# Swapping side chains on a nanobody against phosphoribosyl-AMP cyclohydrolase

The target was phosphoribosyl-AMP cyclohydrolase: MDAVPSTSLDPQVSARLKRDDNGLVPAVVQDATSRAVLMLGWMDDEALHRTLTTGRSTFWSRSRQEYWVKGETSGHTQTVREVRLDCDGDTLLVVVDQIGPACHTGAATCFDADRLR

The starting nanobody, numbered sequentially along its chain, was: EVQLLESGGGEVQPGGSLRLSCAASGFNIDRADMSWYRQAPGKQREWVSTITRSGITEYAESVKGRFTISRDNAKNTLYLQMSSLRAEDTAVYYCATTIIYDSADYLYIRFYWGQGTLVTVKP

Backbone model:
């Protein structure tokens, strides 16, 4: 994995983010074609920077304390078309071309399994 | 309208050289970070090189020392000089940039890609 530039997140973008106490912003991932909400991930400045420079959705794993690229192992990749910040600056929308199922369970989205009502 | 148009691809023997060009319109390349990516058959698209708006260049390890990114701001054109080409460099090469659209009410970042130019290094 030698595929990221050594630069940092553009200050224009960084200045707009409202991060939680751990420096993270939630990122809602949406399929560009179907418009389905595929998953929710978490990004710090570096994860967002990698997402914007590589075109591949990159998240911070709170449980593993490491970065991860969606689909790197499974091949079910997310190629980024655009990133938007919500009006309050505290949530990202990442619009992607999804290859294959988005969820590790094999489901199309991570929200398909457990309906609470 | 932002457009990127690559050219210069073709067939070359191992050890050969090619120069790729990317003509940009709809924005000034001296105000944007410009990148080359490539996608080999059956593989995921990978980053190759970037030249920042300030002129700092960066390269993926697999191409460092063999490829040189440059630009001609007067022609609004990005270049990739490729030398010492190997079979594994065979790919469609894409020119790319990100444009930040920033206002009081929103922040929107969009990727722009060219259509690609095929480089084939014969075995």
């Amino acid at each position: 994995m030698d595929a990221v530039p050594s630069t940092s997140l553009d200050p224009q973008v960084s200045a707009r983010l409202k991060r939680d106490d751990n420096g993270l912003v939630p990122a809602v991932v949406q399929d560009a074609t179907s418009r389905a909400v595929l998953m929710l991930g978490w990004m710090d400045d570096e994860a967002l920077h990698r997402t914007l420079t590589t075109g591949r959705s990159t998240f911070w794993s709170r449980s593993r304390q490491e970065y991860w690229v969606k689909g790197e192992t499974s091949g079910h990749t997310q190629t980024v078309r655009e990133v938007r910040l919500d009006c309050d600056g505290d949530t990202l929308l990442v619009v992607v071309d999804q290859i294959g199922p988005a969820c590790h369970t094999g489901a199309a989205t991570c929200f398909d399994a457990d309906r609470l009502r | 309208e932002v457009q990127l148009l690559e050219s210069g691809g073709g067939e070359v023997q191992p050890g050969g050289s090619l120069r790729l060009s990317c003509a940009a319109s709809g924005f000034n390349i001296d105000r944007a970070d410009m990148s080359w990516y490539r996608q080999a058959p059956g593989k995921q698209r990978e980053w190759v090189s970037t030249i920042t708006r300030s002129g700092i260049t960066e390269y993926a390890e697999s191409v460092k020392g063999r490829f040189t990114i440059s630009r001609d701001n007067a022609k609004n054109t990005l270049y990739l000089q490729m030398s010492s080409l190997r079979a594994e460099d065979t790919a469609v090469y894409y020119c790319a940039t990100t444009i930040i659209y920033d206002s009081a009410d929103y922040l929107y970042i969009r990727f722009y890609w060219g259509q690609g130019t095929l480089v084939t290094v014969k075995p």

Every structure and binding effect described here was computed rather than measured.

## Design 1: Ala104→Thr

The first swap was Ala104→Thr in the binder's CDR3 loop, where the alanine had no lasting contact with the target. Once it was in the sequence, predicted affinity was about the same.

Threonine found no steady partner either, so its extra bulk and hydroxyl probably had nothing to act on. The starting nanobody remained the parent sequence, the best so far and the base for the next swap.

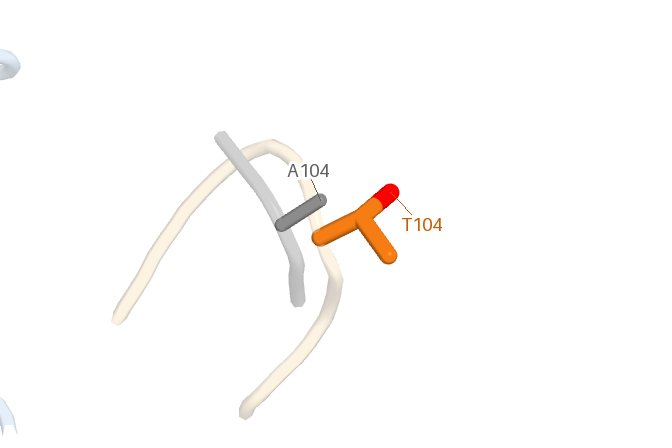
Ala104→Thr, with the old side chain gray and the new one orange; target residues, blue in the close-ups, are too distant to appear here. The close-ups each come from a single predicted structure, whose polar contacts are dashed; some don't hold up in repeat predictions, and the text doesn't count them.

## Design 2: Thr52→Asp

The binder's Thr52, in CDR2, also lacked a steady target contact. With Thr52→Asp, binding dropped, per the model.

The nanobody could no longer be placed reliably on the target. The old contacts did not explain this, although a new negative charge may have been unwelcome so near the interface. The swap was discarded.

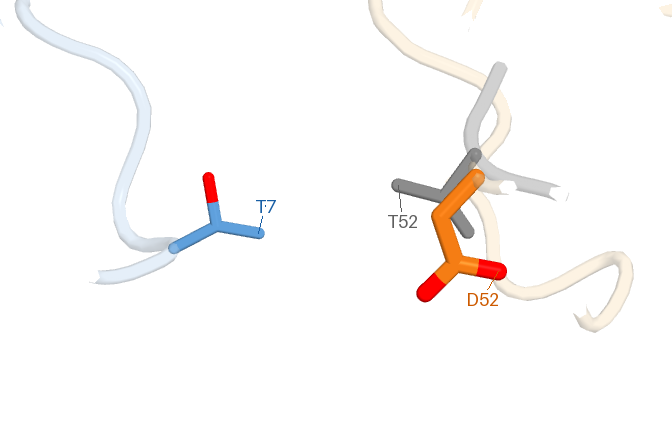
Thr52→Asp beside the target's Thr7.

## Design 3: Tyr106→Val

Tyr106→Val replaced a CDR3 aromatic residue that only grazed the target's Arg16. Given this swap, the model expected essentially unaltered binding.

Valine grazed Arg16 too, and the binder's Ile100 picked up a contact with the target's Val13. The ring apparently contributed little, and the parent sequence stayed as it was.

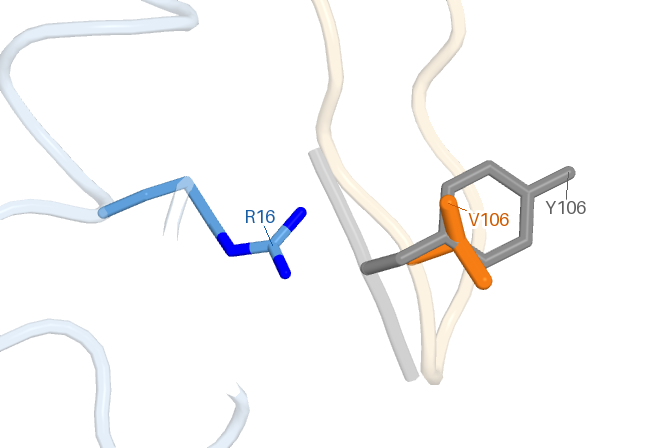
Tyr106→Val near the target's Arg16.

## Design 4: Phe111→Asp

In CDR3, Phe111 rested against the target's Leu52, Gly55, Val80 and Arg81, and shared a backbone hydrogen bond with that arginine. The Phe111→Asp substitution reduced predicted affinity.

No dependable bound arrangement emerged. A short, charged side chain was probably a poor replacement for a ring covering a largely nonpolar patch, since taking a carboxylate out of water is costly. The parent sequence kept Phe111.

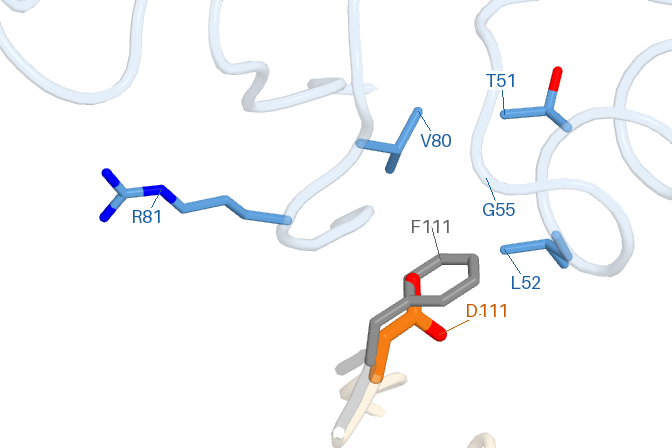
Phe111→Asp laid onto the parent's pose, among the target's Thr51, Leu52, Gly55, Val80 and Arg81.

## Design 5: Tyr106→Phe, Tyr108→Gln and Phe111→Trp

This design combined Tyr106→Phe, Tyr108→Gln and Phe111→Trp in CDR3. Tyr106 had skimmed the target's Arg16, Tyr108 had leaned on its Arg84, and Phe111 had covered the patch around its Leu52 and Val80. Modelled binding deteriorated after these swaps, and none was kept.

The complex was too uncertain to show new contacts. Flexible, polar glutamine may have packed less well than tyrosine, but no single swap could be blamed.

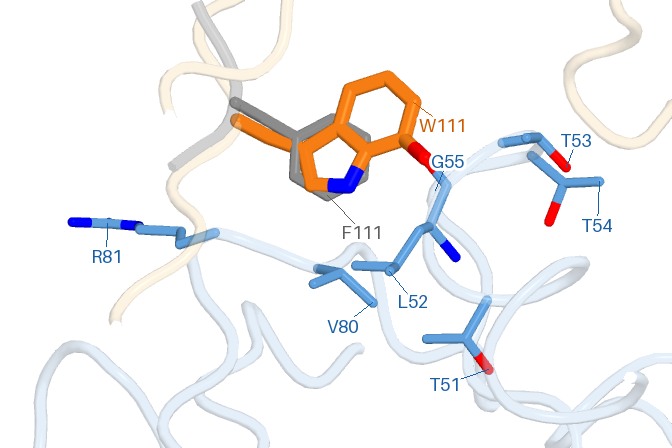
Phe111→Trp with the target's Thr51 through Gly55, Val80 and Arg81.

## Design 6: Arg53→Lys

Arg53, in the binder's CDR2, formed a salt bridge with Asp10 in a target loop. For predicted binding, Arg53→Lys was beneficial, and this design became the parent sequence.

Lysine kept the positive charge and the salt bridge. Its slimmer tip may have fitted more easily, but the contacts themselves did not explain the gain.

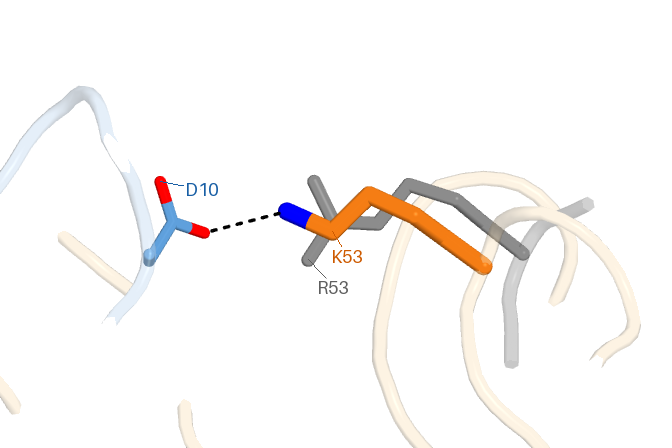
Arg53→Lys beside the target's Asp10.

## Design 7: Lys53→Ser, Tyr106→Phe and Tyr108→Gln

Lys53→Ser in CDR2 came with Tyr106→Phe and Tyr108→Gln in CDR3. In the parent, Lys53 paired with the target's Asp10, the backbone of Tyr106 hydrogen-bonded to its Arg16, and Tyr108 lay against its Arg84. Once these swaps were in, predicted affinity was far lower.

The model could not settle on a binding position. Serine cannot form a salt bridge, which plausibly mattered, but the other two swaps had also been part of the setback in design 5. All three were dropped.

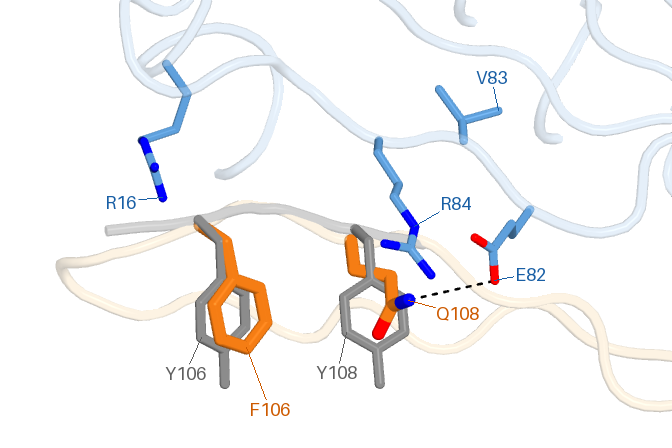
Tyr108→Gln and Tyr106→Phe with the target's Arg16, Glu82, Val83 and Arg84.

## Design 8: Arg110→Lys

Arg110 in CDR3 made only glancing contact with the target's Arg81 and Glu82. When Arg110→Lys was tried, binding held steady, per the model.

Lysine settled against Glu82, and the binder's Trp47 against the target's Pro5. Exchanging one long, positive side chain for another seemed to matter little here, and the parent sequence kept arginine.

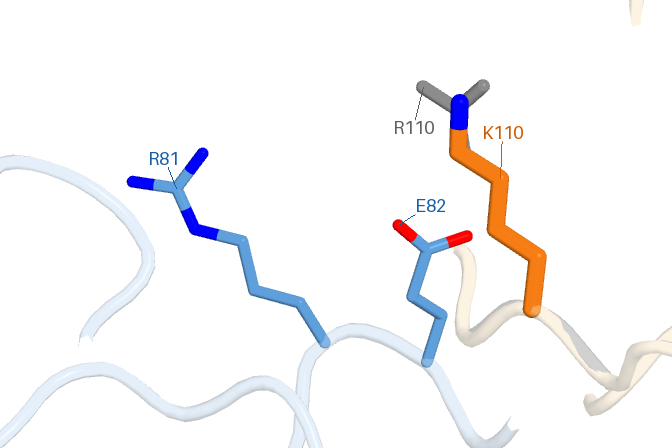
Arg110→Lys next to the target's Arg81 and Glu82.

## Design 9: Tyr108→Ile

Tyr108→Ile changed the CDR3 residue lying against Arg84, on a target strand. Given this swap, the model expected improved binding, and it joined the parent sequence.

Isoleucine still touched Arg84. The binder's Arg110 gained a salt bridge with the target's Glu82, though it also came near the like-charged Arg84, and framework Trp47 contacted the target's Pro5. Binder residues 107, 109 and 111 had paired with this target strand through backbone hydrogen bonds from the start. Isoleucine, being β-branched, favors an extended backbone and may have steadied that pairing.

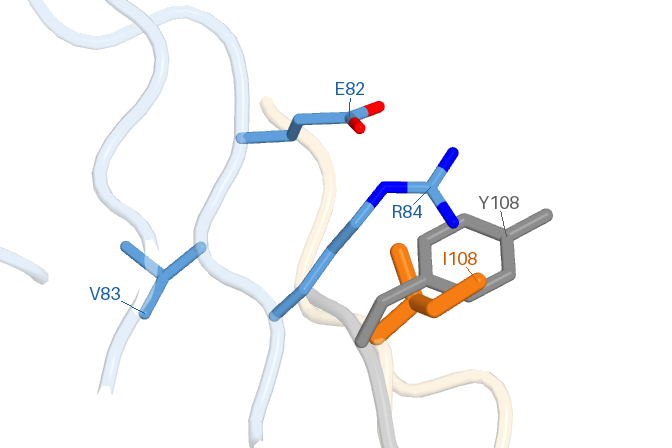
Tyr108→Ile alongside the target's Glu82, Val83 and Arg84.

## Design 10: Glu58→Tyr, Thr98→Asn and Phe111→Trp

Glu58→Tyr in CDR2 was combined with Thr98→Asn and Phe111→Trp in CDR3. Glu58 had touched the target's Pro5 and hydrogen-bonded to its Ser6, Thr98 had just reached its Leu52, and Phe111 had covered the patch around its Val80. Together, the substitutions greatly enhanced predicted affinity, and all were carried forward.

Tyr58 lay against the target's Pro5, His49 and Thr53, hydrogen-bonding to the histidine. Asn98 bonded to the backbone of the target's Leu52, while Trp111 kept phenylalanine's contacts and extended to the target's Glu82 and Val83.

The binder's framework contacts shifted too. Tyr37 moved its hydrogen bond from the backbone of the target's Thr53 to that of Gly55, Gln44 traded the target's Arg56 for Gly75 and Thr77, and Trp47 left Pro5. The larger rings may have seated the nanobody more snugly, but this design alone could not divide the credit.

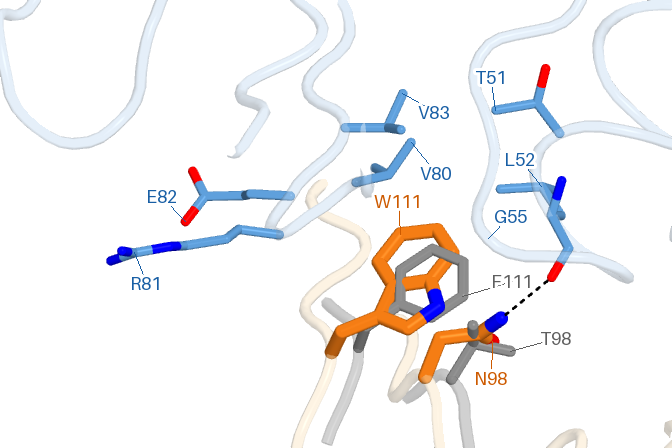
Phe111→Trp and Thr98→Asn with the target's Thr51, Leu52, Gly55 and Val80 through Val83.

## Design 11: Ser103→Gly, Tyr106→His and Leu107→Phe

Ser103→Gly, Tyr106→His and Leu107→Phe changed the part of CDR3 around the target's Arg16. Ser103 had hydrogen-bonded to that arginine through its backbone, and Tyr106 had brushed it. Leu107 had nestled against the target's Val13, Arg16 and Leu85, pairing backbones with Leu85. Computed binding improved after the swaps, giving a new parent sequence.

Gly103 and His106 scarcely reached Arg16, and Phe107 kept leucine's partners, so the contacts offered no clear explanation. The ring may have filled the space better, or glycine may have eased the loop's turn.

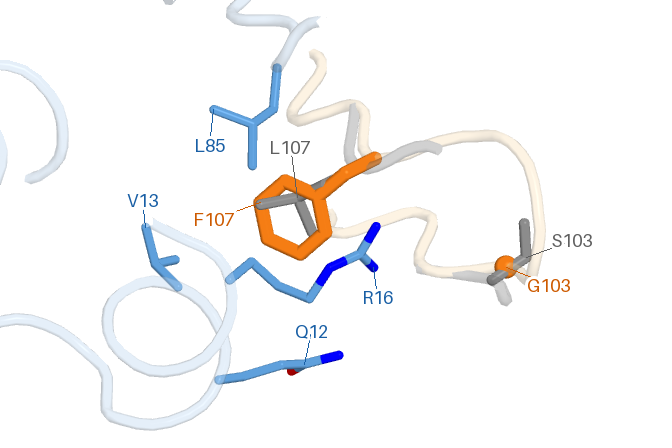
Leu107→Phe and Ser103→Gly with the target's Gln12, Val13, Arg16 and Leu85.

## Design 12: Tyr58→Glu

Tyr58→Glu restored the original CDR2 residue. In the parent, the tyrosine touched the target's Val4, His49 and Thr53 and hydrogen-bonded to His49. For predicted binding, the swap was very harmful, and tyrosine stayed.

Glutamate turned to the target's Pro5, Ser6 and Thr7, hydrogen-bonding to the latter two. Meanwhile, the binder's Gln44 lost its hold on the target's Gly75, Thr77 and Ile99. This reversal isolated Tyr58 as an important contributor. A ring seated on the target's helix was probably worth more than polar bonds near the end of its chain.

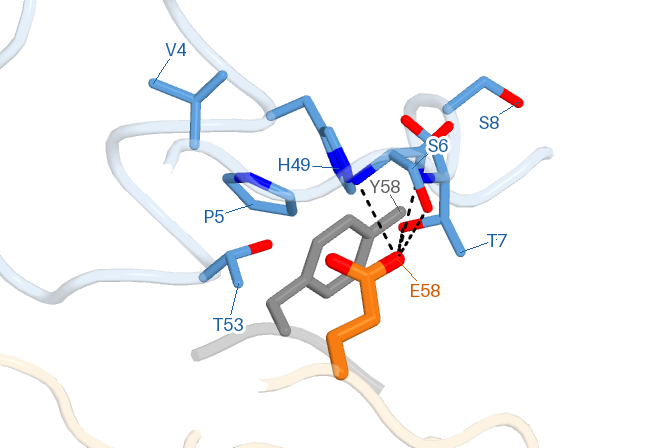
Tyr58→Glu with the target's Val4 through Ser8, His49 and Thr53.

## Design 13: Thr50→Ser, Gly103→Gln and Phe107→Trp

Thr50→Ser in CDR2 accompanied Gly103→Gln and Phe107→Trp in CDR3. Thr50 had pressed against the target's Thr53 and bonded to its backbone. Gly103 had grazed the target's Arg16, and Phe107 had sat among its Val13, Arg16 and Leu85. Once these swaps were in, expected affinity was much lower, and they were discarded.

Ser50 kept the hydrogen bond but lost the packing, and the backbones of Gln103 and His106 bonded to Arg16. Trp107 bonded to the backbone of Val13 and reached further, to the target's Val83, Arg84 and Leu92. Elsewhere, the binder's Tyr58 stopped packing against the target's His49, and its Arg45 and Lys53 lost hydrogen bonds.

An oversized ring may have pushed the rest of the interface out of place, though losing threonine's methyl or glycine's flexibility could also have been responsible.

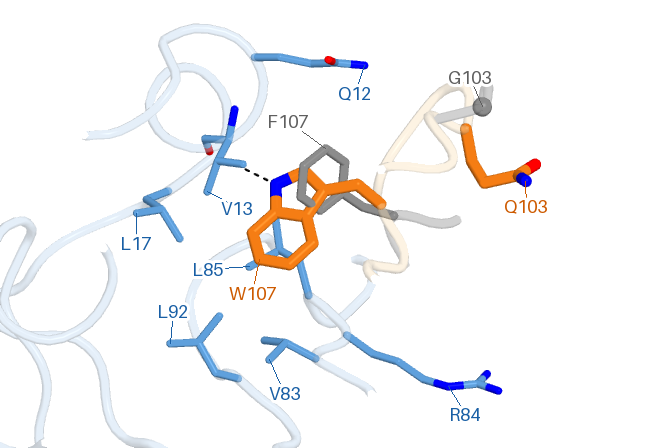
Phe107→Trp and Gly103→Gln with target residues including Val13, Val83, Arg84, Leu85 and Leu92.

## Design 14: Asp102→Pro

Asp102 in CDR3 hydrogen-bonded to Gln12 and formed a salt bridge with Arg16, both on a target helix. With Asp102→Pro, binding fell sharply, per the model.

No trustworthy complex was predicted. Proline's side chain can make neither interaction, and its ring restricts the backbone, so lost polar contacts and a distorted loop were both plausible causes. Asp102 was retained.

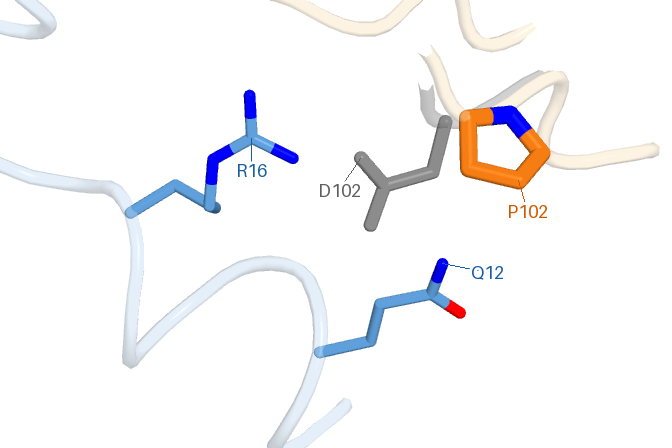
Asp102→Pro beside the target's Gln12 and Arg16.

## Design 15: Arg110→Lys

Arg110→Lys returned in a different setting, since this CDR3 arginine now formed a salt bridge with the target's Glu82 while sitting near its positive Arg84. Given the swap, the model expected roughly unaltered binding.

Lysine only brushed the target's Arg81 and Glu82. Losing an attraction and a repulsion together may have evened out. The parent sequence was unchanged.

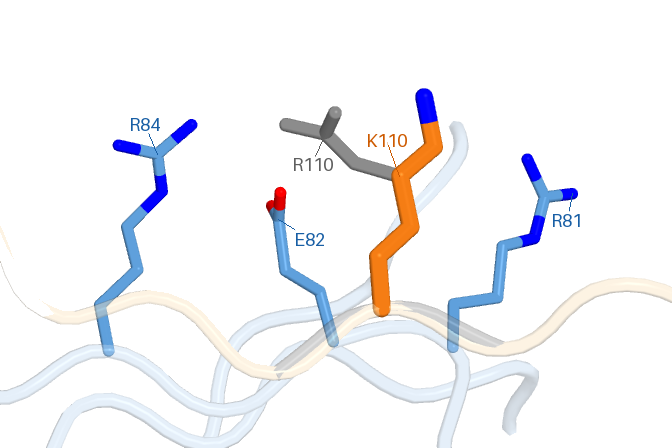
Arg110→Lys with the target's Arg81, Glu82 and Arg84.

## Design 16: Phe107→Tyr

Phe107→Tyr added a hydroxyl to the CDR3 ring lodged among the target's Val13, Arg16 and Leu85. The substitution reduced modelled affinity and was not kept.

Tyrosine held on to Arg16 and Leu85 and hydrogen-bonded to the backbone of the target's Gln12, but lost contact with Val13. Satisfying the hydroxyl probably drew the ring away from more valuable nonpolar packing.

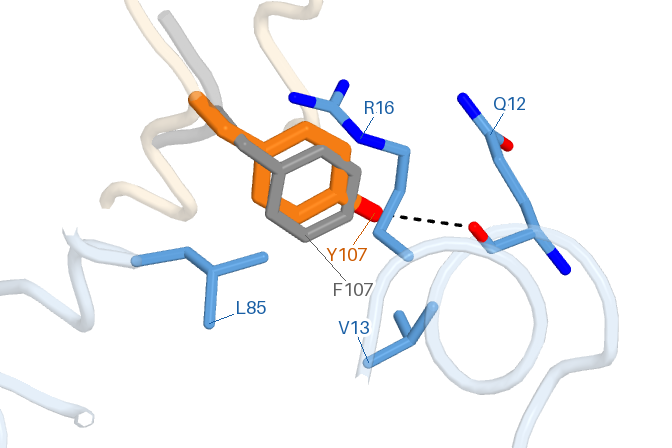
Phe107→Tyr among the target's Gln12, Val13, Arg16 and Leu85.

## Design 17: Phe107→Leu, Ile108→Arg and Trp111→Phe

Phe107→Leu and Trp111→Phe restored two starting CDR3 residues, alongside Ile108→Arg. Phe107 had touched the target's Val13, Arg16 and Leu85, Ile108 its Glu82 and Arg84, and Trp111 its Leu52, Gly55 and Val80 through Val83. Predicted binding deteriorated after these swaps, so the parent sequence stood.

Leu107 kept the same partners, while Phe111 no longer reached Glu82 or Val83. Arg108 took over from the binder's Arg110 both the salt bridge to Glu82 and the closeness to Arg84. The added charge thus seemed to buy little, and the smaller side chains may have packed less fully, but these effects could not be separated.

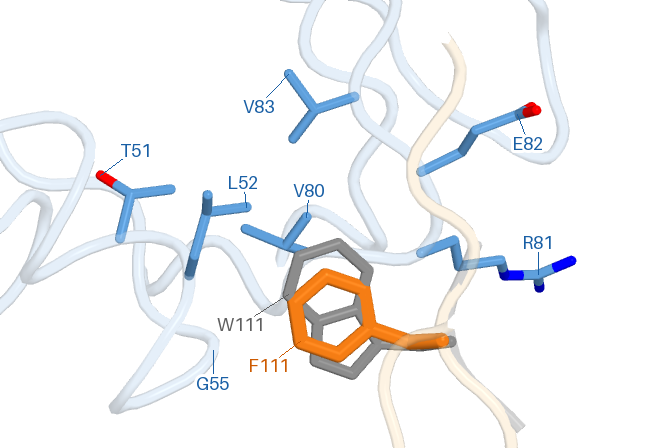
Trp111→Phe with the target's Thr51, Leu52, Gly55 and Val80 through Val83.

## Design 18: Tyr59→Asn

Tyr59 in CDR2 had no persistent contact with the target. For predicted binding, Tyr59→Asn was inconsequential, and it was not adopted.

Asparagine made only a faint contact with the target's Met1, suggesting that this position lay outside the working interface.

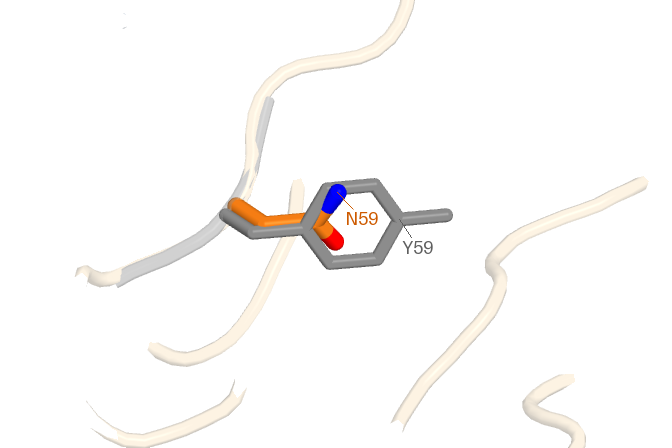
Tyr59→Asn, with no target residue near enough to be drawn.

## What the predictions favored

The best sequence overall came from design 11: EVQLLESGGGEVQPGGSLRLSCAASGFNIDRADMSWYRQAPGKQREWVSTITKSGITYYAESVKGRFTISRDNAKNTLYLQMSSLRAEDTAVYYCATNIIYDGADHFIIRWYWGQGTLVTVKP

It carried Arg53→Lys, Glu58→Tyr, Thr98→Asn, Ser103→Gly, Tyr106→His, Leu107→Phe, Tyr108→Ile and Phe111→Trp. Its predicted binding was far better than the starting nanobody's, with a confidently modelled interface.

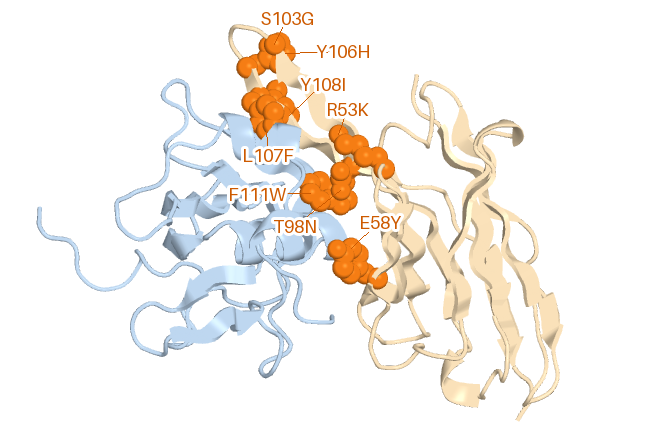
The final complex, with the target pale blue, the binder pale orange and side chains that differ from the start as orange spheres.

The predictions favored a CDR3 that paired its backbone with the target's strand from Arg81 to Leu85 and covered the neighboring surface with nonpolar side chains. That meant phenylalanine at binder position 107, isoleucine at 108 and 109, and an aromatic ring at 111. Ile109 was never varied, and the advantages of Phe107 over leucine and Trp111 over phenylalanine were never isolated.

Beyond that strand, the model strongly preferred tyrosine to glutamate at binder position 58, against the target's His49 and Thr53. It also favored matched charges, with the binder's Lys53 facing the target's Asp10 and the binder's Asp102 facing the target's Arg16. Binder positions 59, 104, 106 and 110 tolerated the single swaps tried.

The predictions argued against aspartate at binder positions 52 and 111, proline at 102 and tyrosine at 107. Glutamine at 108 and tryptophan at 107 were suspect, though tested only alongside other swaps. At positions 58 and 107, the model favored keeping a well-seated ring over gaining hydrogen bonds at the expense of that packing.